Biochemist: The target is a STAS domain protein from Planctomycetota: MVTTTTQGAVAVLAVDAPLNAESSDALRSAVEALPRIGRPQLVIDLSGVPLIDSAGCEALLDVRDSVCDIGGACCLAGVAPLCRDILWAAGLDEGFDVFQGTKEAVASYAR

The starting binder is a nanobody, numbered sequentially along its chain: QVQLQESGGGLVQPGGSLRLSCAASGTMASIPILGWYRQAPGKERELVASILKGGKTRYAESVEGRFTISRDNVKNTLYLQMNSLKPEDTAMYYCRDLLRDSWGQGTQVTVSS

Co-folded model of the target and the binder:
């Protein structure tokens, strides 16, 4: 399940399931459905994600790349300890700003 | 699902070496990310070494240069070679398929003179 909300100009995509092939497709679709007004500012809220597999790692990179390609920015929020270890082991930790929660992540775009 | 079981722990003097083993009950070659965790008394578990299916490895700063993770897909065994052991390496050690939500019983390593 991927739920899209907006906080000001920031889109928050909350994933409430393991981040696997199925939920990754939902995440990509949610990003593609975002309004193309200005440069997107995106938070991926992973607080509901207990596990990320290889397909999930690829999806995070694809979303980041697609948003950055059009001048936007993307960060992660709420990464559980196991998911943090997975991201580290896979080498994705250096490719994202990570915040403890969506409040902090959204605030990072203030200015 | 592949089951993993740790062994090879023991008591060793500072500066010594130990090799931990992690036996798999199924095909280890298909597991995308394997790792070794440790938990010292009163501390949280920490990932100290990982190895990807393609062979790429990463190490926590505290063990880099001293520990080596490897896998033998023919024997279905993951290894952790620990050299130049220090008292602060004393911990329960666990092997894990990082993409599964489960922990084994672990194997104890104690570094003491």
């Amino acid at each position: 399940m991927v739920t899209t909300t907006t906080q000001g100009a920031v889109a928050v995509l909350a994933v409430d399931a393991p981040l696997n092939a199925e939920s990754s497709d939902a995440l990509r679709s949610a990003v593609e459905a975002l309004p193309r007004i200005g440069r997107p500012q995106l938070v991926i809220d992973l607080s509901g994600v207990p596990l990320i597999d290889s397909a999930g790692c690829e999806a995070l990179l694809d979303v980041r790349d697609s948003v950055c390609d059009i001048g936007g920015a993307c960060c992660l929020a709420g990464v559980a300890p196991l998911c943090r270890d997975i991201l580290w082991a896979a080498g994705l930790d250096e490719g994202f700003d990570v915040f403890q929660g969506t409040k902090e992540a959204v605030a990072s775009y203030a200015r | 699902q592949v089951q993993l079981q740790e062994s090879g722990g023991g008591l060793v003097q500072p500066g010594g070496s130990l090799r931990l083993s992690c036996a798999a009950s199924g095909t280890m070659a298909s597991i995308p990310i394997l790792g070794w965790y440790r938990q010292a008394p009163g501390k949280e578990r920490e990932l100290v070494a990982s190895i990807l299916k393609g062979g790429k490895t990463r190490y926590a700063e505290s063990v880099e240069g001293r520990f080596t993770i490897s896998r033998d897909n023919v024997k279905n065994t993951l290894y952790l070679q620990m050299n130049s052991l220090k008292p602060e390496d004393t911990a329960m050690y666990y092997c894990r398929d990082l993409l599964r939500d489960s922990w084994g019983q672990g194997t104890q390593v104690t570094v003491s003179s």

Where do they meet?

Structural biologist: Mainly on the target's helical residues Asp85, Ile86, Trp88, Ala89 and Asp93, and at its loop residue Asp53. The binder contributes CDR2, CDR3 and framework residues Tyr37 and Leu47. Every structure and binding effect here is computed, not measured. We compare each mutant with the template, the best design so far.

Biochemist: Take L52Y/R58S/L98V. In CDR2, Leu52 grazes the target's Ala89, while Arg58 packs on Trp88, hydrogen-bonds to its backbone and forms salt bridges with Asp93 and Glu94. In CDR3, Leu98 rests on Asp85 and Ile86. Would this be a step backward?

Structural biologist: Yes, predicted binding worsens sharply. No reliable pose emerges, so the contacts cannot tell us which swap is responsible.

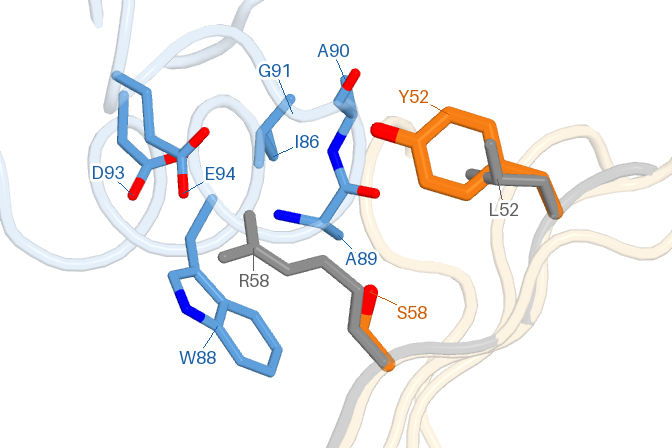
L52Y and R58S, overlaid on the template's pose near Trp88, Ala89 and Asp93, with old side chains gray, new ones orange and target residues blue. Here and below, any dashes link polar atoms that lie close in one sampled model; a bond that most other predictions lack is treated as absent in the text.

Biochemist: If we make only L52Y, replacing that light touch on Ala89, do we lose affinity?

Structural biologist: Yes, predicted affinity falls steeply. Tyr52 packs on the target's Ala90, so the contacts offer no clear explanation. Perhaps the ring is too bulky here.

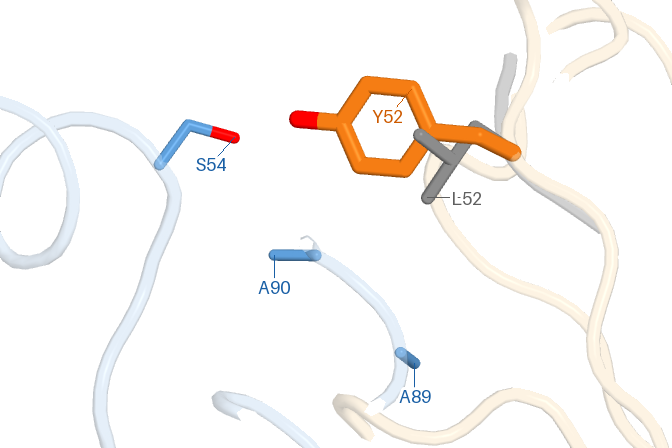
L52Y beside the target's Ser54, Ala89 and Ala90.

Biochemist: Is it correct to say that L98I, changing the leucine on Asp85 and Ile86, outperforms the template?

Structural biologist: Incorrect; it is predicted to underperform. Ile98 only skims the target's Leu82, Ile86 and Ala89. It is just as hydrophobic, but branching closer to the backbone probably spoils the fit.

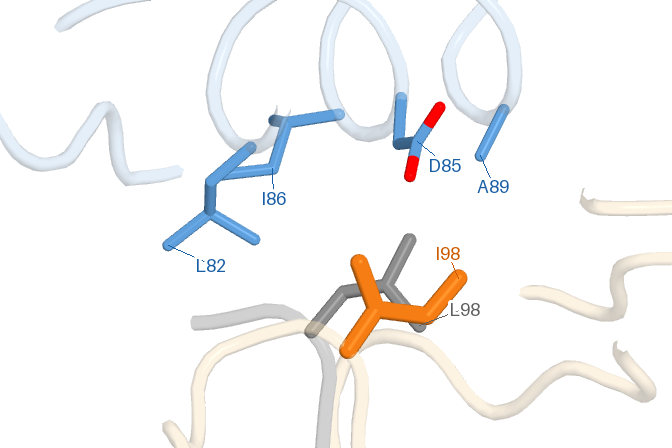
L98I among the target's Leu82, Asp85, Ile86 and Ala89.

Biochemist: Would P32S/R58M/L98M set us back? Pro32 in CDR1 brushes the target's Ser54, Arg58 holds Trp88 and the acidic pair, and Leu98 covers Asp85 and Ile86.

Structural biologist: Yes, modelled binding worsens. Ser32 has no lasting contact, and Met98 keeps only Asp85. Met58 packs on Trp88 and Ala89 without the hydrogen bond or salt bridges. Any of these losses could contribute.

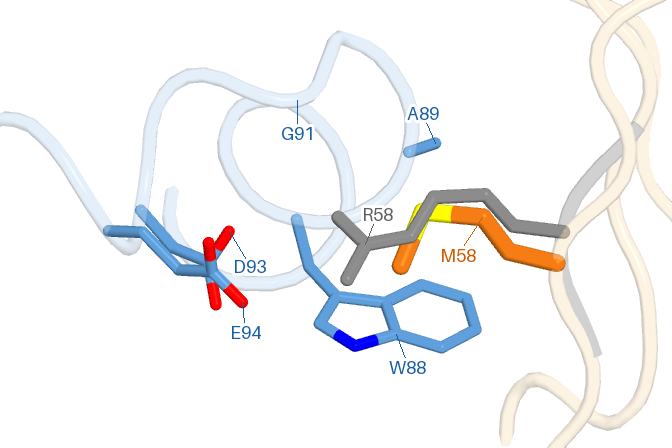
R58M near the target's Trp88, Ala89, Asp93 and Glu94.

Biochemist: Does P32N/R96Q/L98V cost affinity? Pro32 lightly touches Ser54, CDR3's Arg96 grazes the target's Leu82, and Leu98 packs on Asp85 and Ile86.

Structural biologist: Yes, a great deal in the prediction, and the pose is too uncertain to read. Valine branches early like isoleucine, which makes it a suspect, but it is not isolated.

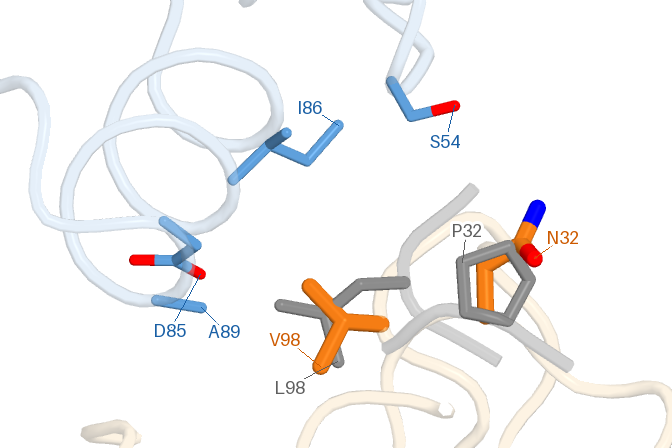
L98V and P32N with the target's Ser54, Asp85, Ile86 and Ala89.

Biochemist: Leu99 in CDR3 lies against the target's Asp53 and Ile86. Does L99F outperform the template?

Structural biologist: It does in the prediction, and becomes the new template. Phe99 keeps those contacts and adds Ile52 and Ser54. The binder's Ile33, in CDR1, now packs on Ala89 and Ala90, although Leu98 loses Asp85. The larger side chain probably bridges the target's loop and helices better.

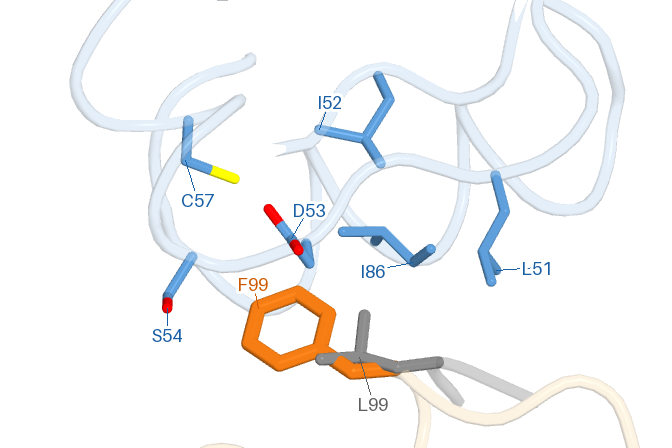
L99F against the target's Ile52, Asp53, Ser54 and Ile86.

Biochemist: Would D101S be a step backward? Asp101 in CDR3 only just reaches the target's Leu51 and Leu82.

Structural biologist: Yes, computed binding worsens. Ser101 makes no consistent contact. Such faint contacts hardly explain the drop; the aspartate might also help shape CDR3.

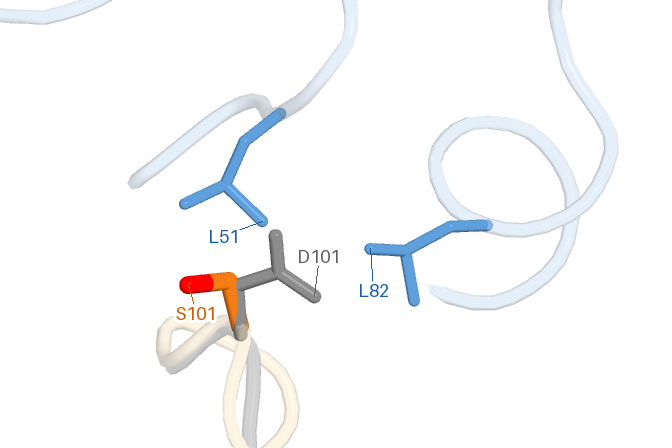
D101S near the target's Leu51 and Leu82.

Biochemist: If we make L52R/Y59V/F99I, do we lose affinity? Leu52 skims Ala89 and Ala90, CDR2's Tyr59 brushes Trp88, and Phe99 spans Ile52, Asp53, Ser54 and Ile86.

Structural biologist: Yes, predicted affinity falls sharply. Arg52 packs on Ala90 and hydrogen-bonds to its backbone, while Ile33 loses that alanine. Val59 still brushes Trp88, and Leu98 regains Asp85. Ile99 touches Leu51 and Ile86 but gives up the stretch from Ile52 to Ser54, which is one plausible cost.

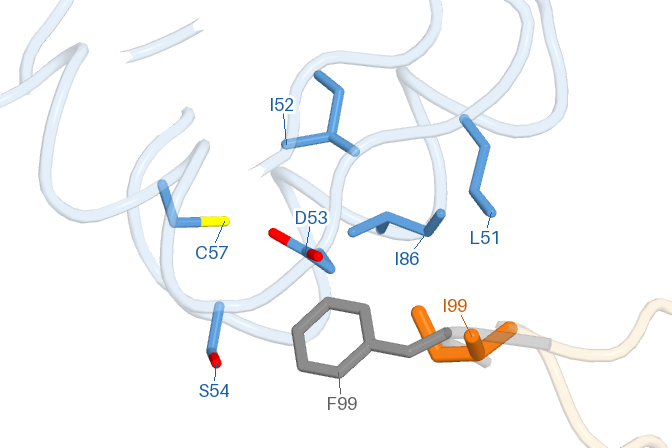
F99I with the target's Leu51, Asp53, Ser54 and Ile86.

Biochemist: Is it correct that R58A/F99L beats the template? Arg58 binds Trp88, Asp93 and Glu94, and Phe99 has that broad patch around Ser54.

Structural biologist: Incorrect; it is predicted to do far worse. Ala58 keeps only packing on Trp88. Leu99 retreats to Asp53 and Ile86, and Ile33 leaves both alanines, though Leu98 recovers Asp85. This undoes the phenylalanine's gain, and losing the polar bonds probably adds to the damage.

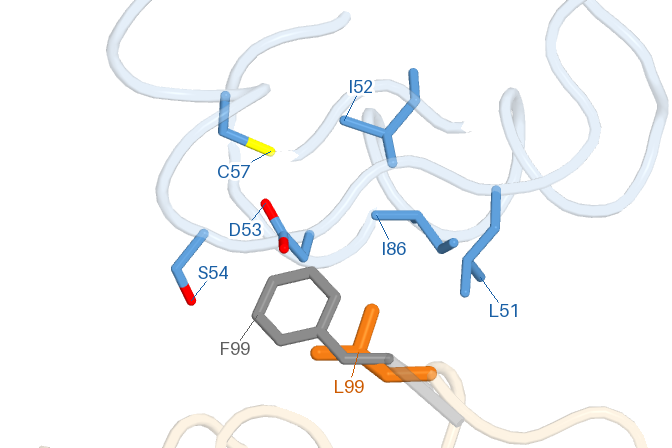
F99L beside the target's Ile52, Asp53, Ser54 and Ile86.

Biochemist: Would R58K/Y59F/F99M be a step backward? It changes the same two residues, plus the tyrosine grazing Trp88.

Structural biologist: No, a predicted step forward, and it becomes the template. Lys58 keeps the Trp88 packing, the backbone hydrogen bond and the Asp93 salt bridge, dropping Glu94. It picks up Ala89, which the binder's Ser50 releases. Phe59 still grazes Trp88, and Met99 packs on Asp53 and Ser54. Lysine and methionine seem to preserve the useful chemistry, but the contacts don't show which swap brings the gain.

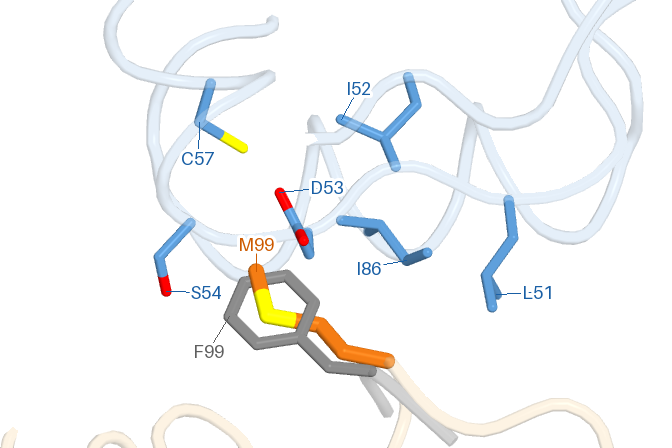
F99M alongside the target's Asp53, Ser54 and Ile86.

Biochemist: With K58M/F59L, do we lose affinity? Lys58 engages Trp88, Ala89 and Asp93, and Phe59 brushes Trp88.

Structural biologist: Yes, expected affinity falls. Leu59 keeps the light touch, but Met58 merely packs on Trp88. Methionine has similar reach without the charged amine, so the missing hydrogen bond and salt bridge are the likelier cause.

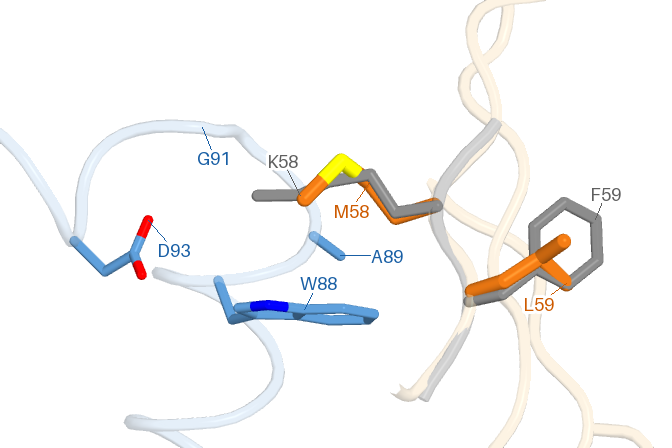
K58M and F59L near the target's Trp88, Ala89 and Asp93.

Biochemist: Does I33P/K58Y outperform the template? Ile33 sits on Ala89 and Ala90, and Lys58 links Trp88, Ala89 and Asp93.

Structural biologist: No, it is predicted to underperform badly, with no trustworthy pose. Proline could distort CDR1 and tyrosine lacks the positive charge, but we cannot separate them.

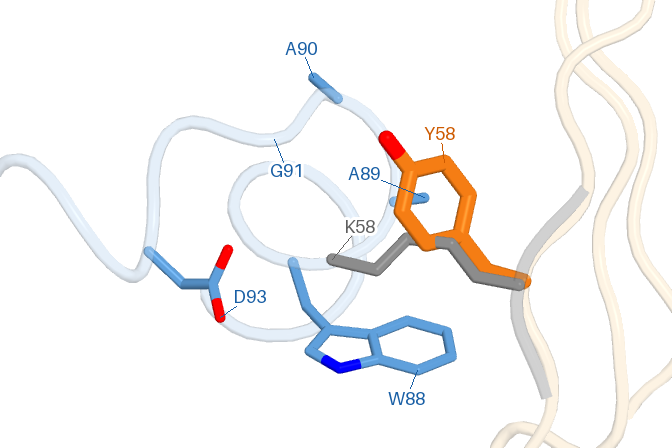
K58Y overlaid on the template's pose near the target's Trp88, Ala89 and Asp93.

Biochemist: Would F59Y/M99L move us backward? Phe59 skims Trp88, and Met99 rests on Asp53 and Ser54.

Structural biologist: Yes, a long way in the prediction. Tyr59 still skims Trp88, but Leu99 packs only on Ile86. Within the binder, Ser50 takes Ala89 back from Ile33, and Arg96 loses its packing on Leu82. Leucine again misses Ser54, which suggests that reach matters at position 99.

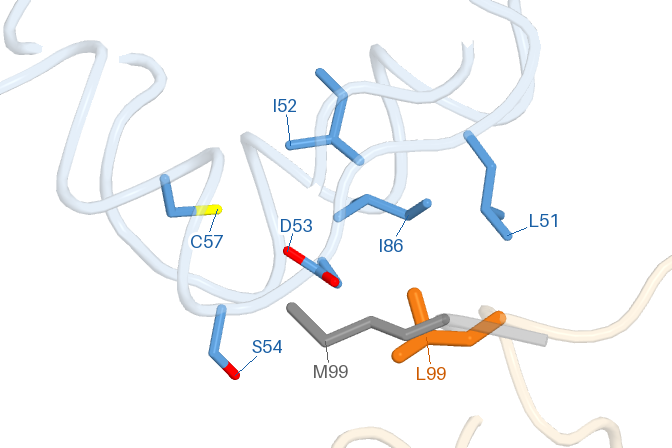
M99L with the target's Asp53, Ser54 and Ile86.

Biochemist: If we make I33G/M99D, does affinity drop? Ile33 covers the two alanines, and Met99 covers Asp53 and Ser54.

Structural biologist: Yes, steeply, as modelled. Gly33 has no stable contact, and Leu98 loses Ile86, though Pro32 now packs on Ser54. Asp99 hydrogen-bonds to Ser54's side chain and backbone, but presses its negative charge against Asp53. Repulsion and lost packing probably outweigh the new bonds.

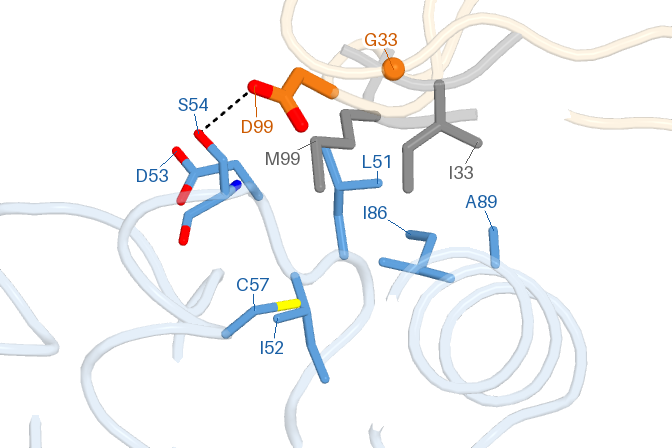
M99D and I33G near the target's Asp53, Ser54, Ile86 and Ala89.

Biochemist: Is it correct that F59L/L98A/R100V binds better? Phe59 grazes Trp88, Leu98 packs on Asp85 and Ile86, and CDR3's Arg100 brushes the target's Leu51.

Structural biologist: Incorrect; predicted binding is much weaker, and no dependable pose forms. Alanine could leave a gap where Leu98 sits, though the other swaps may share the blame.

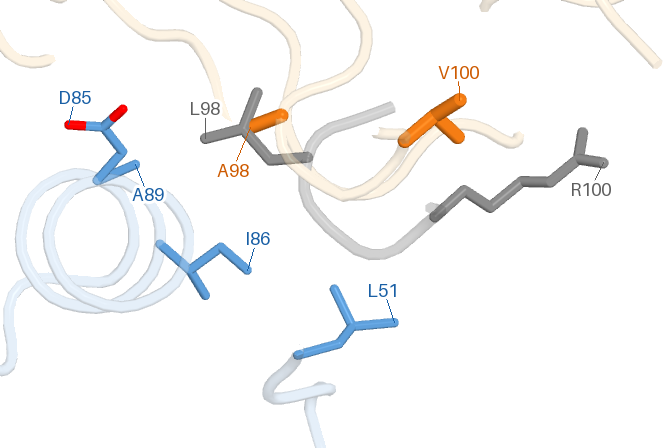
L98A and R100V with the target's Leu51, Asp85 and Ile86.

Biochemist: Would R96N/L98F be a step backward? Arg96 packs on Leu82 in this template, and Leu98 on Asp85 and Ile86.

Structural biologist: Yes, a large one by prediction. Asn96 has no persistent contact, and Phe98 trades Ile86 for Leu82 while keeping Asp85. Ile33 also loses Ala90, and Met99 comes off Asp53 and Ser54. The ring may be crowding its neighbors out of place.

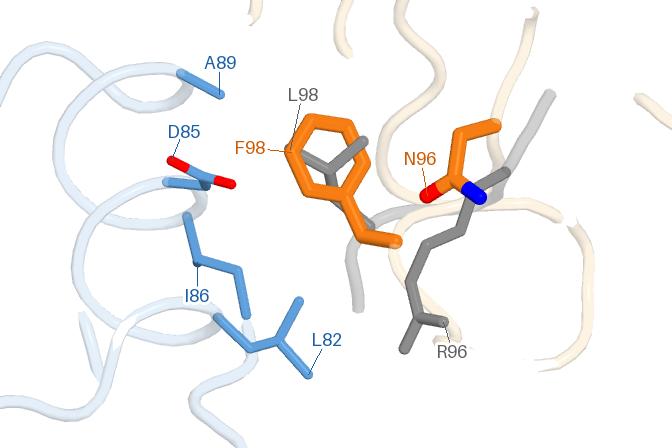
L98F and R96N beside the target's Leu82, Asp85 and Ile86.

Biochemist: If we make L52I/R96S, do we lose affinity? Leu52 lightly touches Ala89 and Ala90, and Arg96 lies on Leu82.

Structural biologist: No, we are predicted to gain it, so both swaps enter the template. Ile52 just brushes Ala89. Ser96 makes no steady contact, but the binder's Asp101 now packs on Leu82. Removing the arginine may let it settle there, although neither swap is isolated.

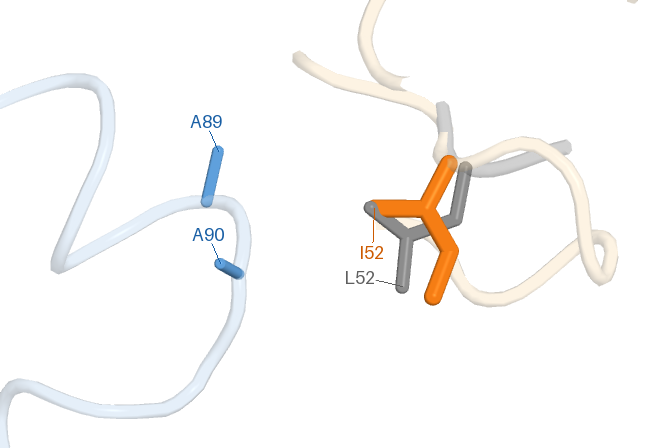
L52I next to the target's Ala89 and Ala90.

Biochemist: Which design is best overall?

Structural biologist: That one, carrying L52I/R58K/Y59F/R96S/L99M. It is predicted to bind far better than the start, with a confidently modelled interface: QVQLQESGGGLVQPGGSLRLSCAASGTMASIPILGWYRQAPGKERELVASIIKGGKTKFAESVEGRFTISRDNVKNTLYLQMNSLKPEDTAMYYCSDLMRDSWGQGTQVTVSS

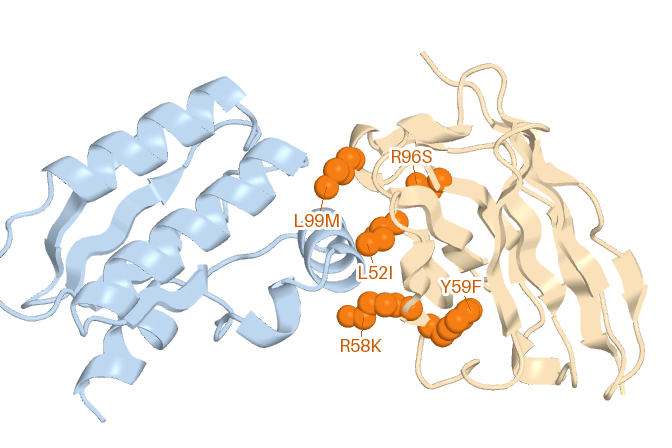
The final complex, with the target pale blue, the binder pale orange and side chains that differ from the start as orange spheres.

Biochemist: So what does this target want from a binder?

Structural biologist: The predictions favor close packing along its helices, with a few polar anchors. At binder position 58 they favor lysine or arginine, which can reach both the Trp88 backbone and Asp93. At 98 they favor leucine on Asp85 and Ile86. At 99 they favor a large nonpolar side chain, methionine or phenylalanine, that reaches Asp53 and Ser54 as well as Ile86.

Around these, Ile33 covers Ala89 and Ala90, and Asp101 rests on Leu82. Tyr37 hydrogen-bonds to Asp85 and Leu47 packs on Asp85 and Trp88, though neither is varied here.

The clearest things to avoid are tyrosine at 52, isoleucine at 98 and serine at 101, each unfavorable alone. Combined swaps also argue against an uncharged residue at 58, glycine or proline at 33, and an acid or a shorter branched side chain at 99.